# Mutations in a minibinder against AroM protein

A phenylalanine on a strand of the target, AroM protein, offered an aromatic ring for a binder to pack against. It formed a hydrophobic patch with an isoleucine and a valine, while a target helix added a polar, arginine-bearing surface.

Target sequence: MTKVGLITVGQSPRSDVVPDMAAILGGDVEIVEAGALDGLSREQIAPLAPEGDDEILVTRLADGSSVFVGKTKVIPRIEARIAALEDRGVALNVLLCTGEFPKLAARRPFLEPQQLLLGLLRAMTFPGRLGVLTPSERHVPQTAARWRACGFDAHVAPLSPYEEHDPAAVRRAADALRAGRAGLVVMDCIGFRRKTRDEIAHLTGAPTLVANLLVARVAAELLGR

Starting binder, 63 residues: SMSFEDFLELFLDMMEEAKEKGDEELMEQTLELFLKQLKKYKKNGDDDDADEAIAKLMKIMFA

Modelled complex:
């Protein structure tokens, strides 16, 4: 059975993300999860907190709680997990993090969802504007600024993952994207489910992407599936 | 490095999470790290922006 590694900066398992990715990879793929903070108590994690000019990361522990870690402090632990899963025979590893990382040591393909998404967007032509869904109204201005820094003049609208089950909220989000003439949509949050992605695509008439679902499709292609 | 706007968004998000979950340890870590890191932005100069950021964080914390 082909093995695929899914690596989080925090602690495995990531039951909020992995099931939708597993469905894309198929039942004949064994998912092996690992976390850079696996097995550590909060006391053991405390020295990994960001210091000085290090980039601040937020990540999730196994109990669902969140913690701050410094990027330079977790990189060696991420690389150790990559190597350990490669030694266990994974065909490739995927990072479950939308942050930007320097090139990490890997002997097998190593996939970063955000980098693949940006690469795809830069490689394609689409009509209209990039539409972006972000989790809340408060996020809208900074989401627009971050996408502009990546080279996209995005039309940003809010949709909370907690509102996914409300058809009126989903329709309002789709209407806002259509009003902004979105020709391609990105749902800019890990928490969005595949069903919601499909409904937004249907309502807007625009292809709709989620980075983690995209990377699962790319992993499937690399595996010949 | 993180822009002031990205920094503020991150810390407001984390204070909201800590408040919603009743996670006192996360609340304390969020406040402590916020204040330590905010010093970088105050040294570079706009005390009004720093004071406003503190007020936004405190509003969430005590809401």
């Amino acid at each position: 059975m082909t093995k695929v590694g899914l690596i989080t900066v925090g602690q495995s398992p990531r039951s909020d993300v992995v099931p939708d990715m597993a469905a894309i990879l198929g039942g004949d793929v064994e998912i092996v999860e690992a976390g850079a903070l696996d097995g550590l108590s909060r006391e053991q994690i405390a020295p990994l907190a960001p210091e000085g000019d290090d980039e601040i990361l937020v990540t999730r522990l196994a109990d669902g709680s969140s913690v701050f870690v410094g990027k330079t402090k977790v990189i060696p632990r991420i690389e150790a997990r990559i190597a350990a899963l490669e030694d266990r025979g994974v065909a490739l590893n995927v990072l479950l993090c939308t942050g930007e990382f320097p090139k990490l040591a890997a002997r097998r393909p190593f996939l970063e969802p955000q980098q693949l998404l940006l690469g795809l967007l830069r490689a394609m032509t689409f009509p209209g504007r990039l539409g972006v869904l972000t989790p809340s109204e408060r996020h809208v201005p900074q989401t627009a600024a971050r996408w502009r820094a990546c080279g996209f003049d995005a039309h940003v609208a809010p949709l909370s993952p907690y509102e996914e089950h409300d058809p009126a909220a989903v329709r309002r989000a789709a209407d806002a994207l259509r009003a902004g003439r979105a020709g391609l949509v990105v749902m800019d949050c890990i928490g969005f489910r595949r069903k919601t992605r499909d409904e937004i695509a249907h309502l807007t008439g625009a292809p709709t992407l989620v980075a983690n679902l995209l990377v699962a499709r790319v992993a499937a292609e690399l595996l010949g599936r | 490095s993180m822009s002031f706007e990205d920094f503020l968004e991150l810390f407001l998000d984390m204070m909201e999470e800590a408040k919603e979950k009743g996670d006192e340890e996360l609340m304390e870590q969020t406040l402590e790290l916020f204040l330590k890191q905010l010093k970088k932005y105050k040294k570079n100069g706009d005390d009004d922006d720093a004071d406003e950021a503190i007020a936004k964080l405190m509003k969430i914390m005590f809401a």

All structures and binding outcomes were computational predictions, and none was measured.

## E16T, K21V and L26E

The verdict on E16T, K21V and L26E was strongly detrimental to predicted binding. In the starting binder, Glu16 formed a salt bridge with target Arg138, Lys21 hydrogen-bonded to the backbone of target Gly64, and Leu26 rested on target Ser66. The mutant could not be placed reliably, perhaps because it removed two polar links while putting a charge at a packing position.

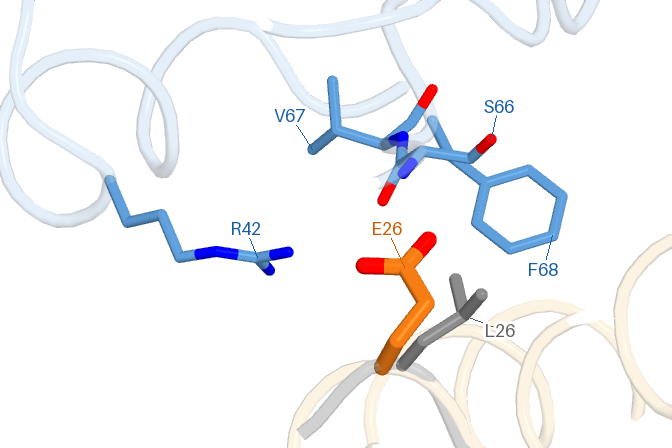
L26E overlaid on the earlier pose near target Arg42, Ser66 and Phe68, with the old side chain gray, the new one orange and target residues blue. Dashes in these pictures mark polar contacts in a single prediction; only those that persist from model to model count as bonds in the text.

## L12F, L26Q and L33I

L12F, L26Q and L33I amounted to a large downgrade in modelled binding. Binder Leu12 had only grazed target Arg138, whereas Leu26 lay against target Ser66 and Leu33 against target Pro50 and Phe68. No dependable complex emerged to show which substitution mattered.

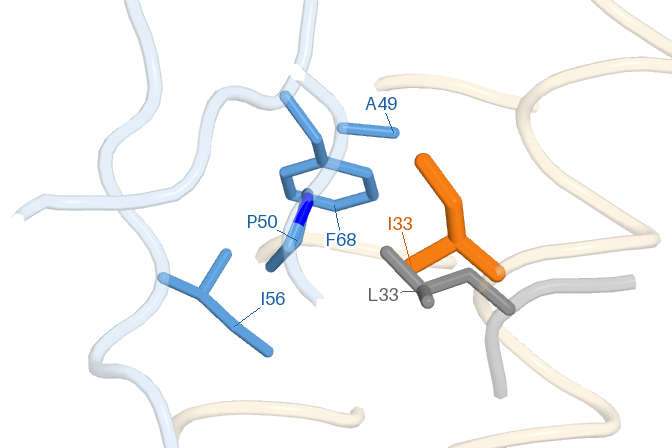
L33I beside target Pro50, Ile56 and Phe68.

## E20R

Against the starting design, the computed outcome for E20R was a large loss. Binder Glu20 had no steady partner, while Arg20 packed against target Tyr162 and hydrogen-bonded to it. Binder Met2 and Leu10 also gained contacts, although Gln29 left target Phe68. These changes did not readily explain the loss.

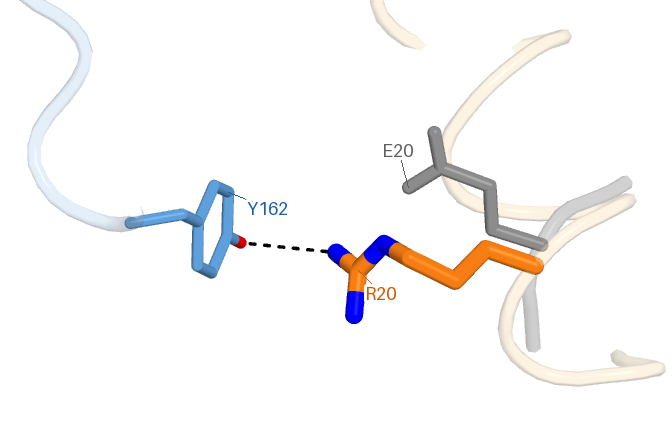
E20R beside target Tyr162.

## K21E, D23A and T30I

Predicted affinity fell sharply with K21E, D23A and T30I. Binder Lys21 had sat near the like charge of target Arg60, so reversal might have helped, but glutamate could not donate its hydrogen bond to target Gly64. The mutations also removed the carboxylate paired with target Arg42 and enlarged a side chain touching target Phe68. The resulting pose was uncertain.

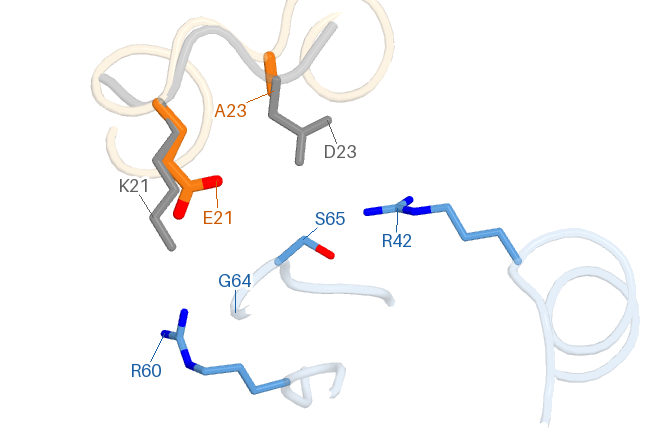
K21E and D23A overlaid on the earlier pose near target Arg42, Arg60 and Gly64.

## D6E, E9F and E20R

D6E, E9F and E20R were judged beneficial to predicted binding, and the mutant became the best design so far. Binder positions 6 and 9 gave up salt bridges to target Arg146. Glu6 now leaned on target Gln142, Phe9 covered target Arg138 and His139, and Arg20 again reached target Tyr162. Since E20R alone had hurt, the gain presumably required one or both of its companions. An aromatic ring plausibly suited the flat faces of arginine and histidine.

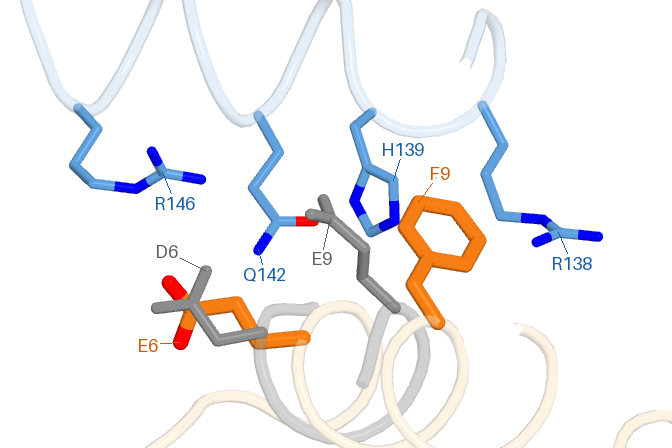
E9F and D6E beside target Arg138, His139, Gln142 and Arg146.

## M14Y

M14Y represented a severe downgrade in expected binding. Binder Met14 had contacted target Val58 and Phe68, whereas tyrosine met Ile56 and Phe68. Despite new hydrogen bonds elsewhere, binder Leu10 and Phe11 lost contacts with this patch, suggesting that the bulky ring crowded its neighbours.

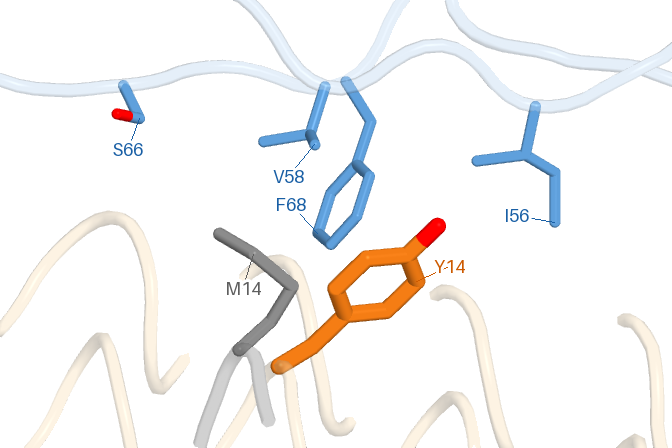
M14Y among target Ile56, Val58 and Phe68.

## T30R

Relative to the best design so far, T30R brought a large predicted loss. Binder Thr30 had sat against target Phe68, and the mutant had no convincing bound arrangement. A long, charged side chain probably fitted poorly at this hydrophobic contact.

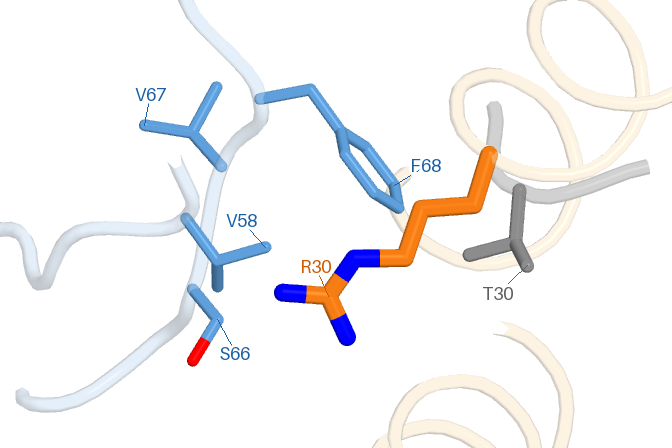
T30R overlaid on the earlier pose near target Val58, Ser66 and Phe68.

## F9M, D13S and E25Q

Computed affinity dropped steeply for F9M, D13S and E25Q. Binder Asp13 had formed a salt bridge with target Arg138 and a hydrogen bond with target His139, and serine kept neither. Binder Met9 retained target Arg138 but not His139, while Gln25 exchanged the salt bridge to target Arg42 for a hydrogen bond. A loosened hold on the target helix was a likely cause.

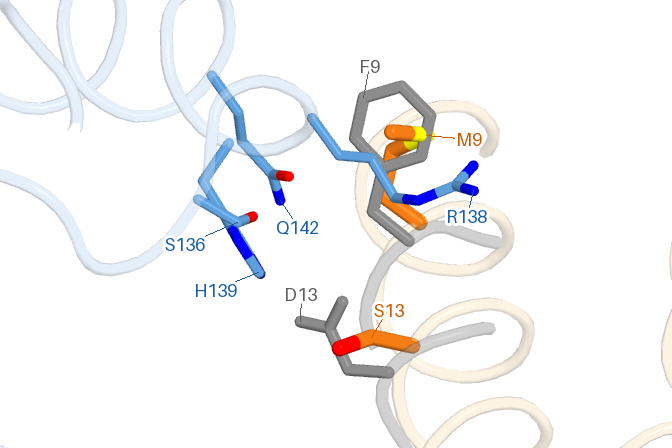
F9M and D13S beside target Ser136, Arg138 and His139.

## L26F

The prediction for L26F was beneficial, and the mutation was carried forward. Binder Leu26 had touched only target Ser66, but phenylalanine spread across Ser66, Val67 and Phe68. Binder Asp23 gained a hydrogen bond to that strand's backbone, and binder Glu17 switched its hydrogen bond from target Ser66 to Tyr162. The broader ring apparently covered the strand better.

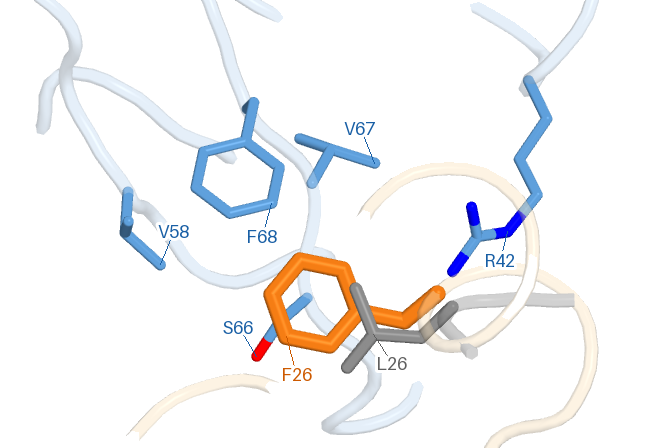
L26F beside target Ser66, Val67 and Phe68.

## M14A, E25P and K56E

M14A, E25P and K56E together were an upgrade to modelled binding and were retained. Binder Ala14 kept contact with target Phe68 but released Val58, and binder Pro25 rested on target Arg42 without the former salt bridge. Binder position 56 had no steady target contact before or after. Alanine may have eased crowding, and proline may have suited the start of the second helix, but neither effect was isolated.

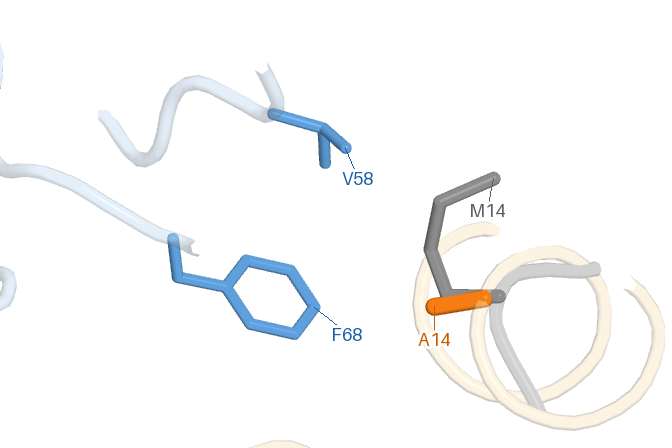
M14A beside target Val58 and Phe68.

## D13L, E16Y and T30Y

Compared with this updated design, D13L, E16Y and T30Y gave a large computed loss. They removed the binder carboxylates paired with target Arg138 and put a large ring where threonine had met target Phe68. Either change might explain why no reliable pose was found.

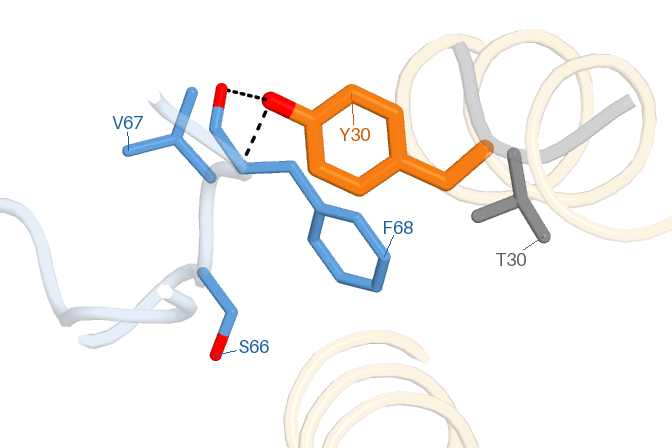
T30Y beside target Ser66, Val67 and Phe68.

## D13L, Q29T and T30Y

Predicted affinity went far down with D13L, Q29T and T30Y. Binder Gln29, which by now hydrogen-bonded to the backbone of target Phe68, was shortened, and the complex was again uncertain. Keeping binder Glu16 was not enough in this combination, casting suspicion on the shared D13L and T30Y without separating them.

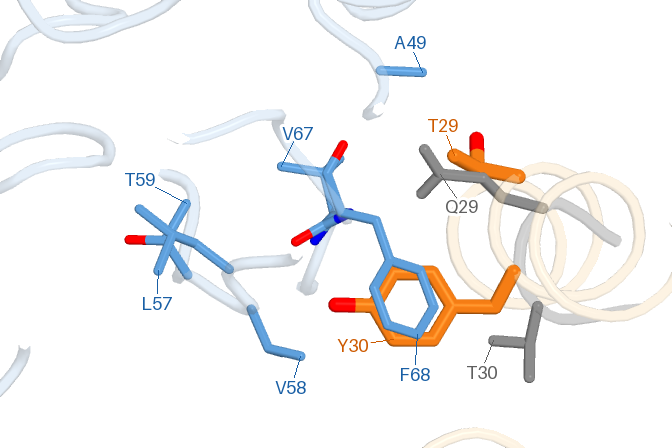
Q29T and T30Y overlaid on the earlier pose near target Val58, Val67 and Phe68.

## F9Y, L10Y and R20Y

F9Y, L10Y and R20Y were assessed as detrimental to expected binding. Binder position 9 lost target His139, position 10 added target Phe68 to its contact with Ile56, and position 20 stayed on target Tyr162. Burying hydroxyl groups may have carried a cost, but the contacts gave no clear answer.

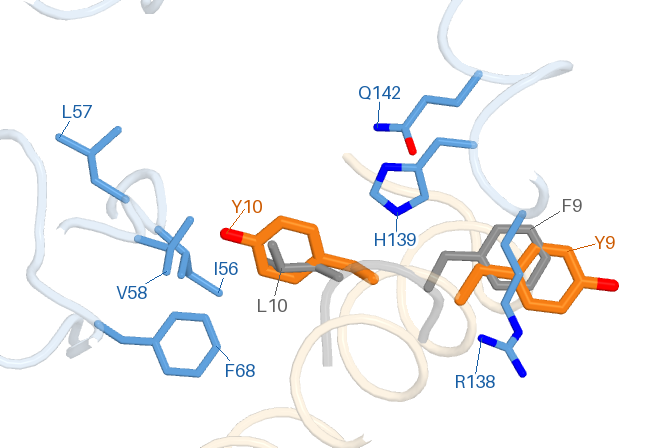
L10Y and F9Y near target Ile56, Phe68, Arg138 and His139.

## Q29R

Q29R was a major downgrade in predicted binding. Binder Gln29 had both packed against target Phe68 and bonded to its backbone, whereas arginine scarcely reached it. The amide's length and hydrogen-bonding geometry probably suited this strand better.

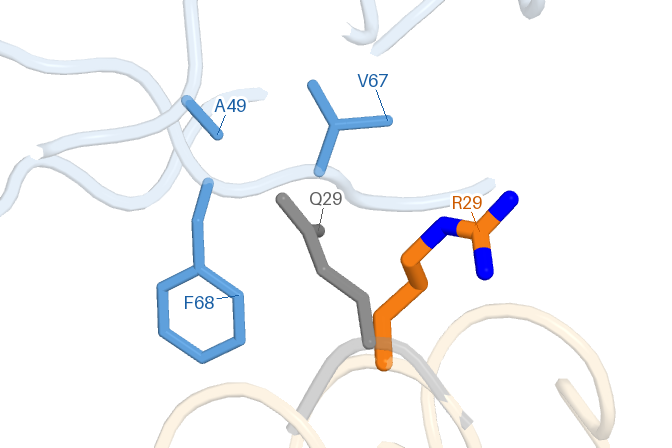
Q29R beside target Ala49, Val67 and Phe68.

## E6D

Against the best design so far, the computed outcome for E6D was a wash, and the binder kept Glu6. Both acids touched target Gln142. Aspartate added a hydrogen bond, which may have been worth little in competition with water.

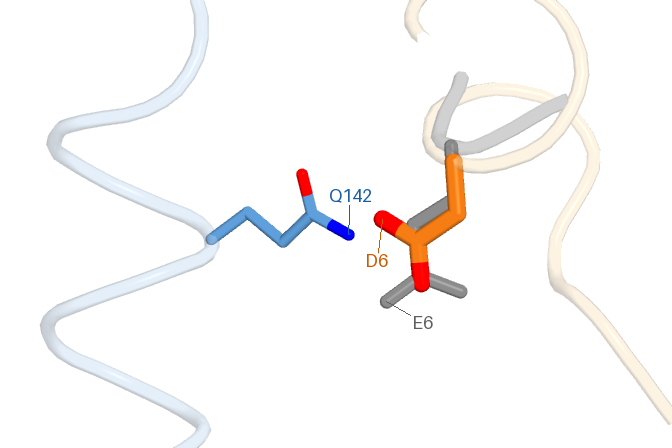
E6D beside target Gln142.

## F9E, F26L and Q37V

Modelled affinity declined greatly with F9E, F26L and Q37V. Binder Glu9 recovered the salt bridge to target Arg146 but left Arg138. Binder Leu26 lacked the ring's contacts with target Val58 and Val67, and Val37 fell short of target Ile56. The restored charge pair apparently could not offset the lost packing.

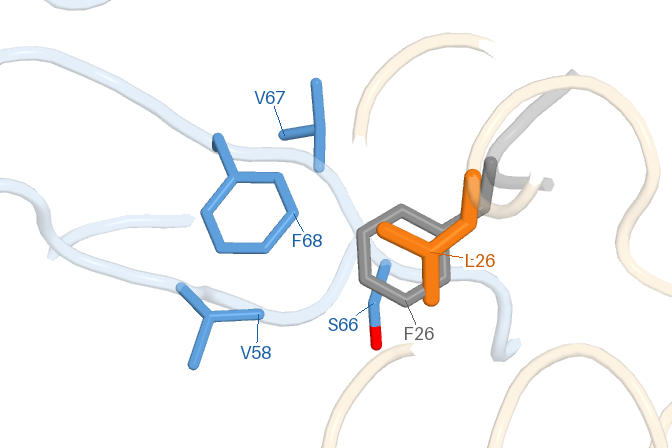
F26L beside target Val58, Ser66, Val67 and Phe68.

## F9E, L12I and F26L

The verdict on F9E, L12I and F26L was strongly detrimental to predicted binding. Binder Ile12 preserved leucine's contact with target Arg138, while Glu9 left that residue and hydrogen-bonded to target His139. Binder Leu26 again missed target Val58 and Val67. With binder Gln37 intact this time, removal of one or both phenylalanines was the likeliest cause.

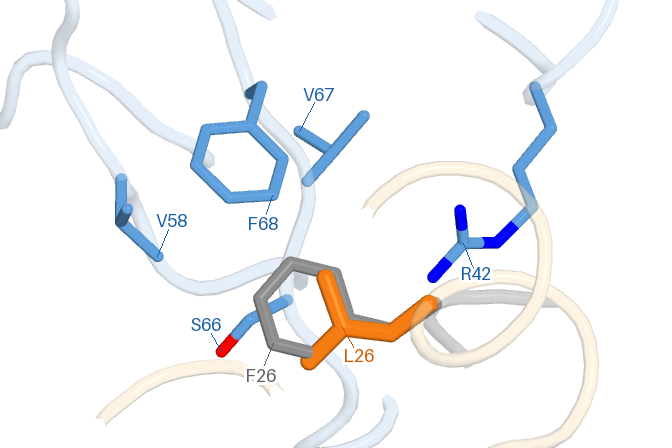
F26L near target Arg42, Val58, Val67 and Phe68.

## The final design and the target's preferences

The best design overall carried D6E, E9F, M14A, E20R, E25P, L26F and K56E. It was predicted to bind far better than the start, with a confidently modelled interface.

Final sequence: SMSFEEFLFLFLDAMEEAKRKGDEPFMEQTLELFLKQLKKYKKNGDDDDADEAIAELMKIMFA

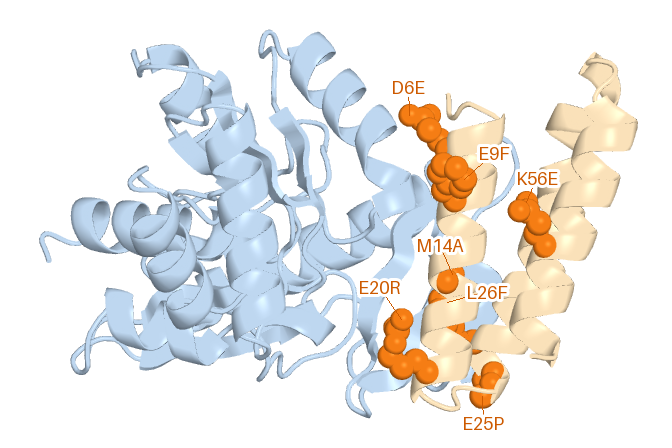
The final complex, with the target pale blue, the binder pale orange and side chains that differ from the start as orange spheres.

The predictions favored close packing around target Phe68: phenylalanine at binder position 26, a backbone-bonding glutamine at 29, and compact side chains at 14 and 30. Binder Leu10, Phe11 and Leu33 completed the hydrophobic cover of this patch. At target Arg138 and His139, the favored designs combined binder Phe9 with the acids Asp13 and Glu16, although that evidence came from grouped mutations. Binder position 6 accepted either acid.

The predictions disfavored tyrosine at binder position 14 and arginine at 29 or 30, as well as combinations that made position 26 polar or removed Asp13. Side chains that fitted the surface appeared to matter more than additional hydrogen bonds or salt bridges.